# A nanobody interface with a Streptomyces ABM domain-containing protein

Target, an ABM domain-containing protein from an unclassified Streptomyces: MPFHVRLRFGPPPSPAITGTWDSEATAERKFRGFIGRYGSRADVRIELLEETADGQLIVVRRWTKDHGEETRPRS

Starting nanobody: QVQLVETGGGSVQAGDSLTLSCAASERISSSYALGWYRQVPGKEREPVAALYSSPYPTNYADSVEGRFTISRDNAKNTMYLRMSSLKPEDTAVYYCAAERVLSEDTYQIYWGQGTQVTVSS

Predicted complex (target, then binder):
């Protein structure tokens, strides 16, 4: 299943920079890279998402300046 | 349940223009974020253009800024990508997508099946 990493400045559905990978490990590395480059910017929202077979995108991890890195339950 | 069908792809020469269409099987309300993506074999699918609800502006990849225009026609339930000044680097399969928020942590995305654009030098 593909993984997505999204960088946006504002709540969805605001504009986002997006990358997509088959490997969760690769997506996680990109997610951390965005945190390193953009994590202190105002209104930043960086998300790691898993795409399901039926087209749902589920946030697995999220970074915001105010809360830092958060892991979401997958249930 | 939304089905998206791209049309308008083809082979053209560098400098030409081409318009892609994306017809939806159901009404695309303003609550959807609409977009065009492209993929070259062996590379990741990348965003090209995105159309959002007010007050957000349209967004374009740097490589297409000033050359491509995304738009929609609500009466025809269709989204468009007008591509001008095409370059060989624009050669790719182009996909349309429609996305909406389901919850704080979940989105639904619908993809088209893609249309090939080939730009010869």
């Amino acid at each position: 299943m593909p993984f997505h990493v999204r960088l946006r400045f504002g709540p969805p559905p605001s504009p986002a920079i997006t990358g997509t990978w088959d490997s969760e490990a690769t997506a996680e590395r990109k997610f951390r890279g965005f945190i390193g480059r953009y994590g202190s910017r105002a209104d930043v929202r960086i998300e790691l998402l898993e795409e399901t077979a039926d087209g749902q995108l589920i946030v697995v991890r999220r970074w915001t300046k105010d809360h830092g890195e958060e892991t979401r339950p997958r249930s | 349940q939304v089905q998206l069908v791209e049309t308008g792809g083809g082979s053209v020469q560098a400098g030409d223009s081409l318009t892609l269409s994306c017809a939806a099987s159901e009404r695309i309300s303003s609550s959807y974020a609409l977009g065009w993506y492209r993929q070259v074999p062996g590379k990741e699918r990348e965003p090209v253009a995105a159309l959002y609800s007010s007050p957000y502006p349209t967004n374009y990849a740097d490589s297409v800024e000033g050359r491509f225009t995304i738009s929609r026609d609500n009466a025809k339930n269709t989204m468009y990508l007008r591509m001008s000044s095409l370059k060989p680097e624009d050669t790719a399969v182009y996909y349309c997508a429609a996305e909406r928020v389901l919850s704080e942590d979940t989105y639904q995305i619908y993809w088209g099946q893609g249309t090939q654009v080939t730009v010869s030098s």

The nanobody's CDR3 runs along a target strand, forming backbone hydrogen bonds with G55, L57 and V59, while its acidic side chains meet target R6, R62 and R72. CDR2 rests on the target's proline-rich loop, P12 to A16. Both chains are numbered sequentially, without an antibody scheme, and all replacements are in the binder. Every structure and outcome here comes from prediction, and none from experiment.

## The CDR2 tyrosines and the CDR3 strand

The first candidate combines Y52K and Q108H. Y52 packs on target P15 and hydrogen-bonds to the A16 backbone, while Q108 bonds to the backbone of target D54 and G55. Calculations indicate that the pair disfavors complex formation. No reliable pose emerges, so neither replacement can be singled out.

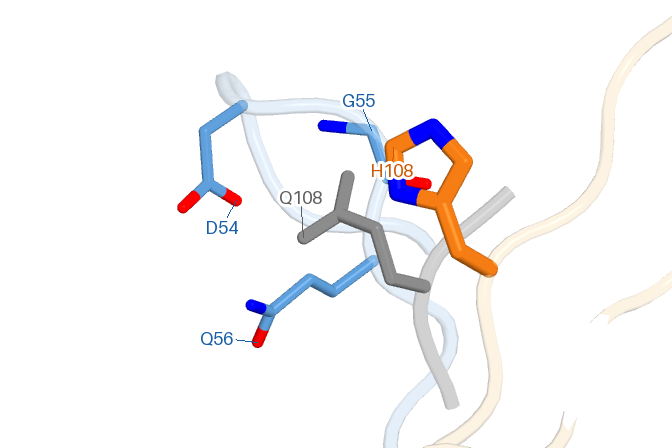
Q108H beside target D54, G55 and Q56, with the old side chain gray, the new one orange and the target blue. Dashes in these pictures mark polar contacts in a single prediction; the text follows the consensus of the predictions, so the two can differ.

Y56E replaces a tyrosine lying against target S14 and P15, and L102Y a leucine lying against target Q56. The complex is predicted to form far less readily, and its arrangement is uncertain. A carboxylate may suit the proline-rich surface poorly, or the larger ring may crowd Q56.

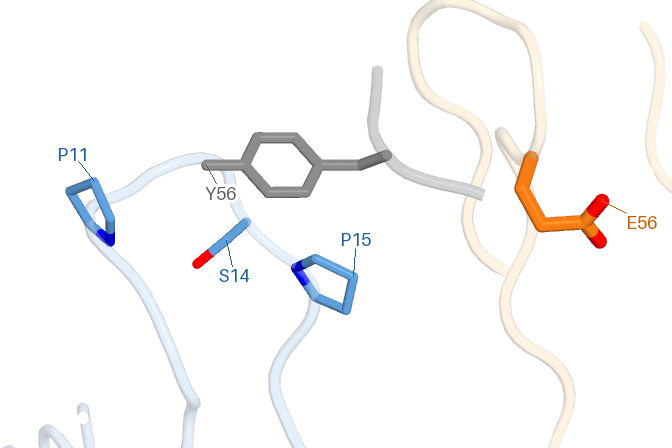
Y56E laid onto the earlier pose, near target P11, S14 and P15.

E104I and D105T remove two acids that form salt bridges with target R62 and R72; their backbones also bond to target R62 and V59, respectively. The pair is likely to be highly detrimental to binding. The binder cannot be placed with confidence, plausibly because both arginines lose their countercharges.

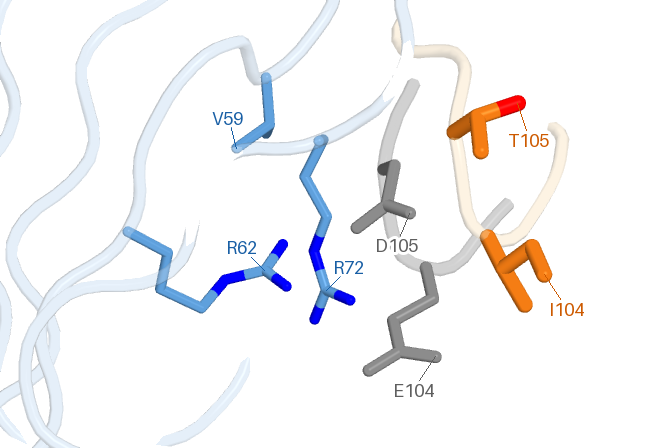
D105T and E104I laid onto the earlier pose, near target V59, R62 and R72.

## Position 99 and the margins of the site

Y52W enlarges the ring on target P15, and E99D shortens the acid paired with target R6. Calculations indicate that these replacements disfavor the complex. They yield no dependable pose. Aspartate keeps the charge but may lack the reach, although the tryptophan could equally be responsible.

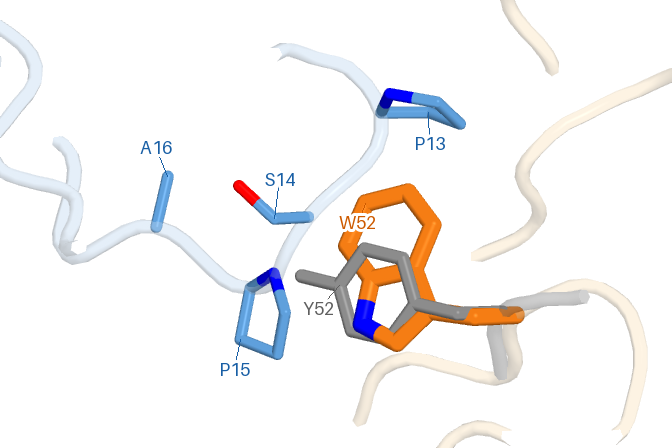
Y52W laid onto the earlier pose, near target P13 to A16.

N59V alters a residue that only grazes target P15 and A16, while E99Y replaces the partner of target R6. The modelled complex forms much less readily. Its geometry is unresolved, but tyrosine cannot supply a salt bridge, which may account for the loss.

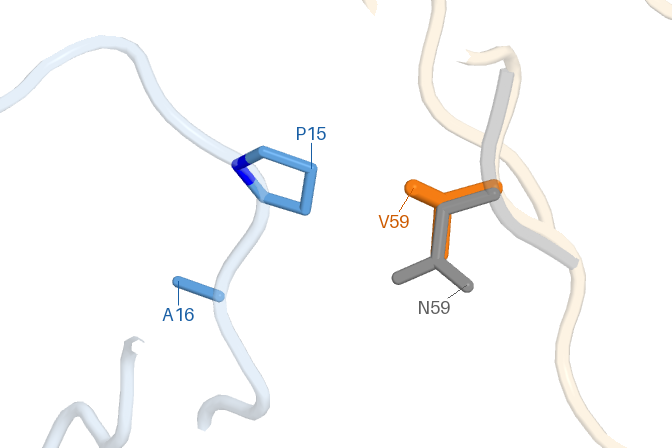
N59V laid onto the earlier pose, near target P15 and A16.

T58P changes a position without steady target contact, and E99Q turns the acid facing target R6 into an amide. Relative to the best design so far, this is likely detrimental to binding. P58 makes no steady contact either, and Q99 keeps a hydrogen bond to R6. The pose shifts, bringing binder Y107 against R6 and breaking the salt bridge from binder E104 to target R72. A neutral hydrogen bond may be a poor substitute for an ion pair, though proline could also distort CDR2.

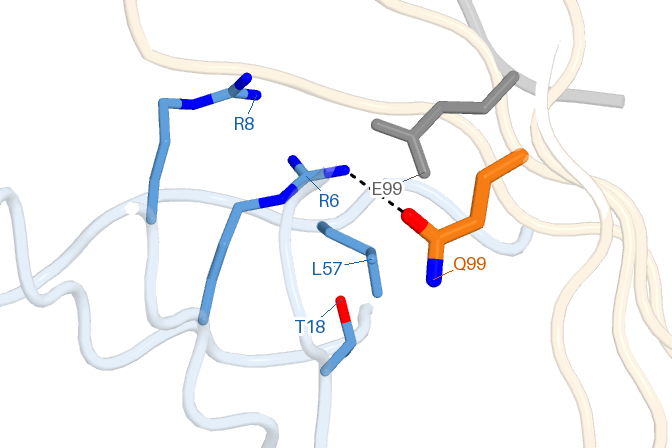
E99Q with target R6, R8, T18 and L57.

A33D adds an acid at a CDR1 position with no lasting contact, and Q108D adds another where glutamine bonds to the backbone of target D54 and G55. Calculations indicate that the combination disfavors association. No pose is trustworthy, but repulsion between binder D108 and target D54 is one possible cause.

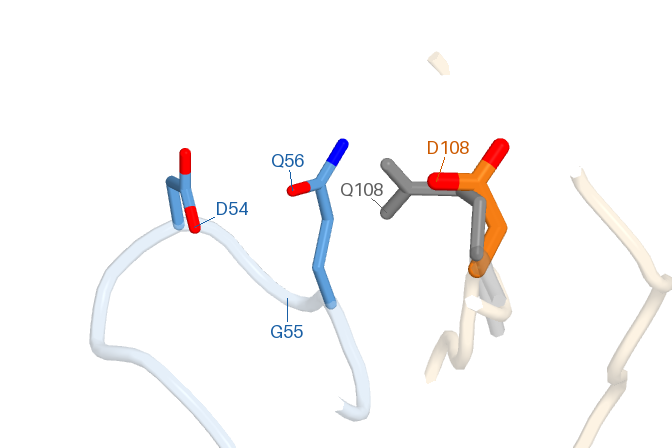
Q108D beside target D54, G55 and Q56.

Y56D removes the ring on target S14 and P15, and E99I the acid on target R6. The complex is expected to form far less readily. The model settles on no clear arrangement; a lost ion pair and a new charge beside the prolines could both contribute.

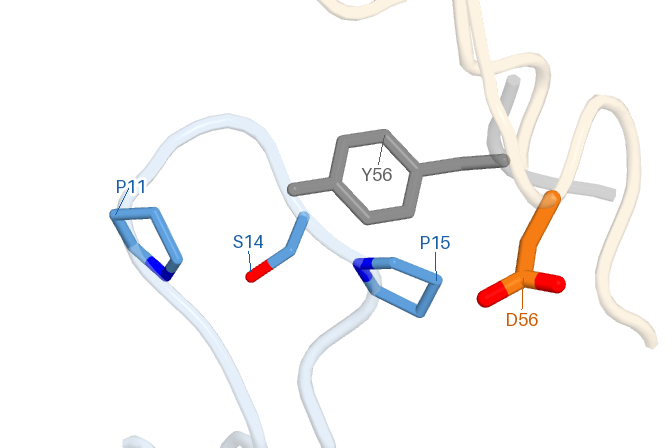
Y56D laid onto the earlier pose, near target P11, S14 and P15.

## The target's proline-rich loop and strand edge

Y56R and V101L change two residues on the target loop, the first touching S14 and P15, the second P12. They are likely detrimental to binding. Yet R56 packs along target P13 to P15 and bonds to the P13 backbone, L101 still touches P12, and binder E44 trades its hydrogen bond with target W21 for one with the D22 backbone. These contacts do not explain the decline.

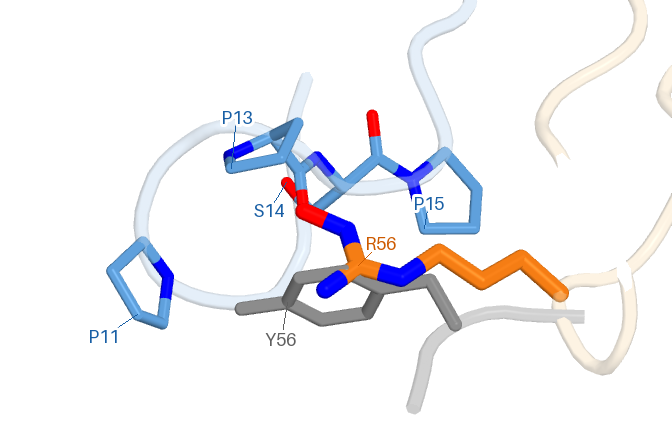
Y56R with target P11, P13, S14 and P15.

E99G and D105G strip away side chains that pair with target R6 and with target R62 and R72, respectively. Calculations indicate that this strongly disfavors the complex. No credible pose remains. Besides losing charge, CDR3 may become too flexible to pair well with the target strand.

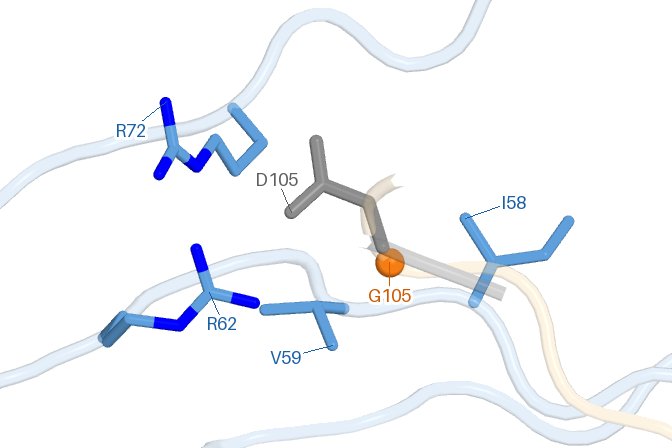
D105G laid onto the earlier pose, near target I58, V59, R62 and R72.

Y56S shrinks the side chain on target S14 and P15, while Q108L removes the amide bonded to the backbone of target D54 and G55. The complex is predicted to form more readily, and this candidate becomes the best design so far. S56 has no steady contact and L108 merely brushes G55, but the pose shifts. Binder A33 now meets target P13, binder E44 packs on target I17, and binder R45 pairs its backbone with target T18. In exchange, E44 releases target W21, binder Y107 stops packing on target L57, and binder I109 loses its backbone bond to G55. The benefit probably lies in this reseating, which cannot be assigned to either replacement alone.

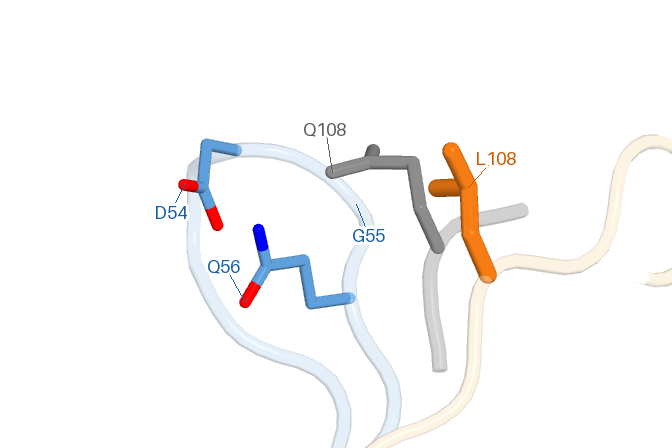
Q108L beside target D54, G55 and Q56.

## CDR2 and the center of CDR3

With S56 and L108 carried forward, N59D changes a residue skimming target P15, and T106Y one packed on target Q56 and I58. The pair is likely to harm binding greatly. No convincing pose is found. Tyrosine may be too large for this seat on the strand, or the acid unwelcome near the loop.

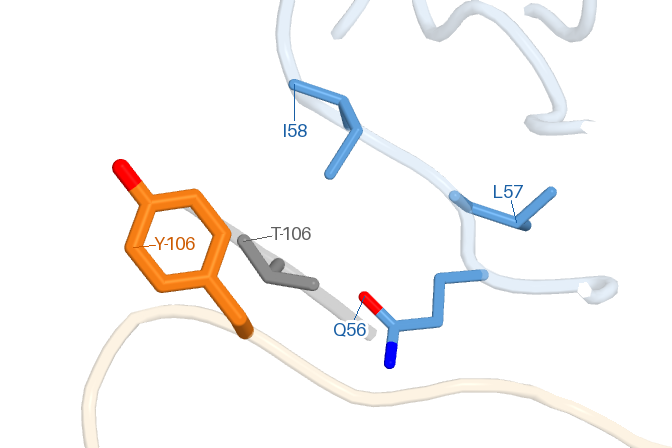
T106Y laid onto the earlier pose, near target Q56, L57 and I58.

E104Q and D105M neutralize the two adjacent acids. In this design, E104 bonds through its backbone to target R62, while D105 bonds to the target V59 backbone and forms salt bridges with R62 and R72. Calculations indicate that the pair strongly disfavors complex formation. Both backbone bonds survive, and M105 packs on V59 and R72, but the salt bridges vanish. Packing apparently cannot replace charge here.

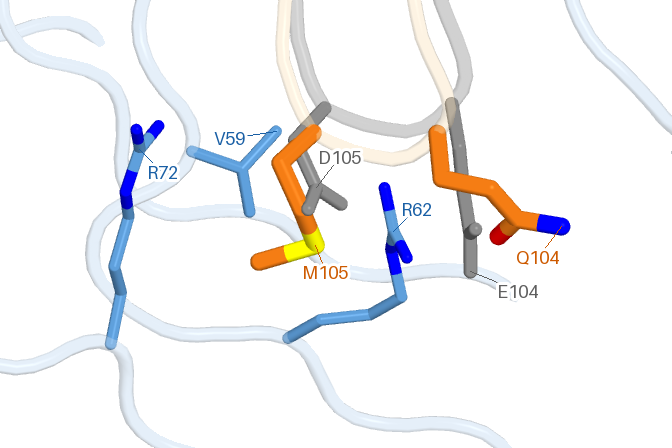
D105M and E104Q with target V59, R62 and R72.

Y52H replaces a ring now resting on target S14, and N59G removes a side chain in marginal contact with target P15. The modelled complex forms far more readily, making this the best design so far. Neither new residue touches the target steadily, while binder E99 gains packing on target P13. A less bulky CDR2 may let the loop settle against the binder, though the contacts explain little of so large a gain.

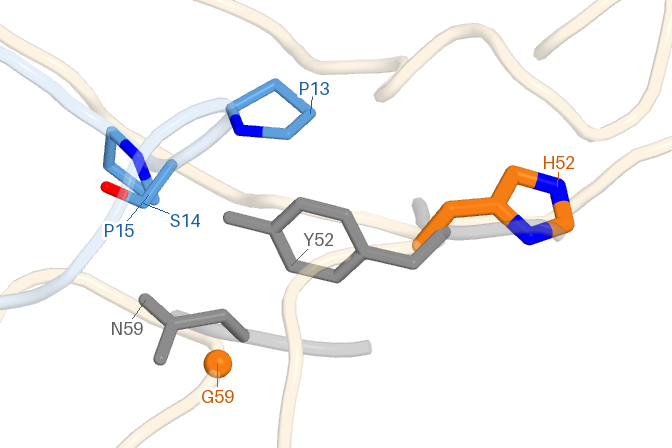
Y52H and N59G near target P13, S14 and P15.

With H52 and G59 also retained, E104D shortens an acid that now pairs with target R72, and L108S replaces a leucine now packed on target Q56. This is likely to be very detrimental to binding. The pose becomes uncertain; reduced reach toward R72 and lost packing on Q56 are both plausible causes.

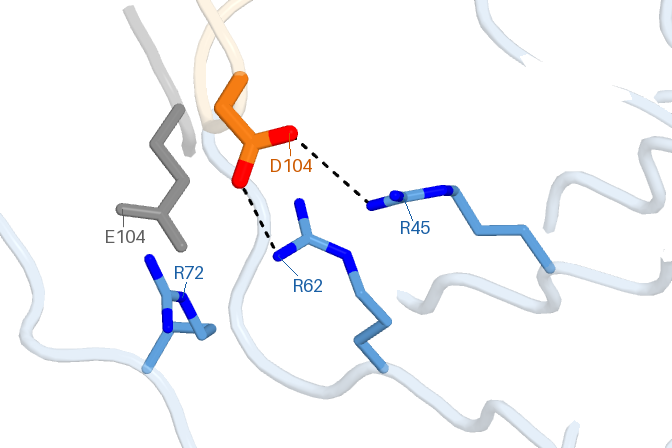
E104D near target R45, R62 and R72.

L102F and T106W put aromatic rings in place of residues that both touch target Q56, with T106 also touching target I58. Calculations indicate that they strongly disfavor association. The binder has no well-defined placement, and crowding over the strand is a reasonable inference.

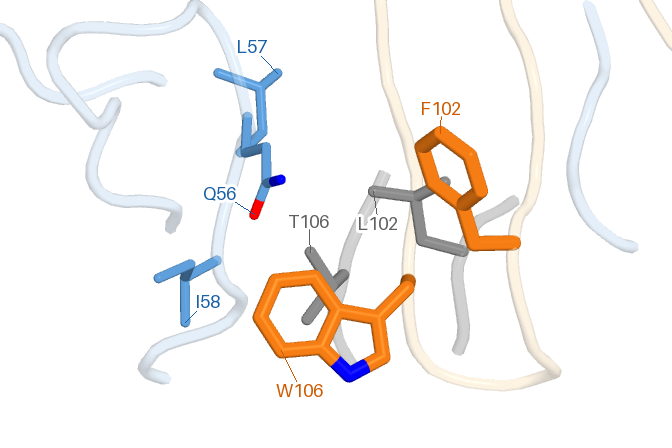
T106W and L102F laid onto the earlier pose, near target Q56, L57 and I58.

## The interface as a whole

The best design overall carries Y52H, Y56S, N59G and Q108L. It is predicted to bind far better than the starting nanobody, with a confidently modelled interface.

Final sequence: QVQLVETGGGSVQAGDSLTLSCAASERISSSYALGWYRQVPGKEREPVAALHSSPSPTGYADSVEGRFTISRDNAKNTMYLRMSSLKPEDTAVYYCAAERVLSEDTYLIYWGQGTQVTVSS

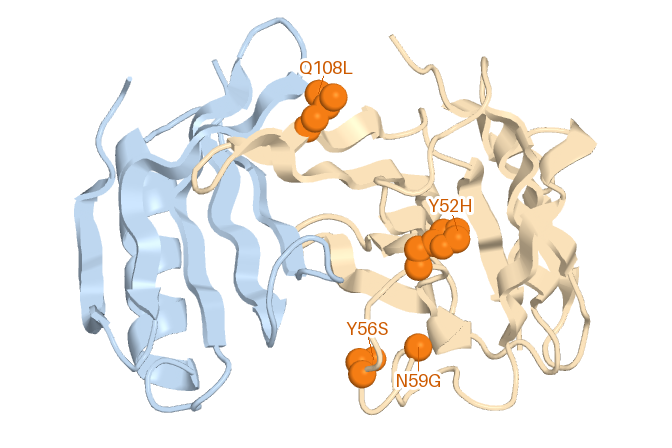
The final complex, with the target pale blue, the binder pale orange and side chains that differ from the start as orange spheres.

The predictions favor a CDR3 that pairs its backbone with target L57 and V59 and presents acids to the arginines: E99 to target R6 and R8, E104 to R72, and D105 to R62 and R72. Binder Y107 lies across target P12, E47, L49 and V59, hydrogen-bonding to E47, and I109 covers target R6 and L57. Moderately sized L102, T106 and L108 suit the surface around target Q56.

At the proline-rich loop, they favor a trimmed CDR2, with histidine at 52, serine at 56 and glycine at 59, none in steady contact. Binder A33 and V101 meet the target prolines, and framework residues Y37, E44, R45 and P47 engage target P15 to G19, with E44 also reaching target F34.

Because replacements come in pairs, individual effects remain inferences. On that basis, the predictions argue against neutralizing or shortening the CDR3 acids, placing aromatic rings at 102 or 106, and introducing charge at 56.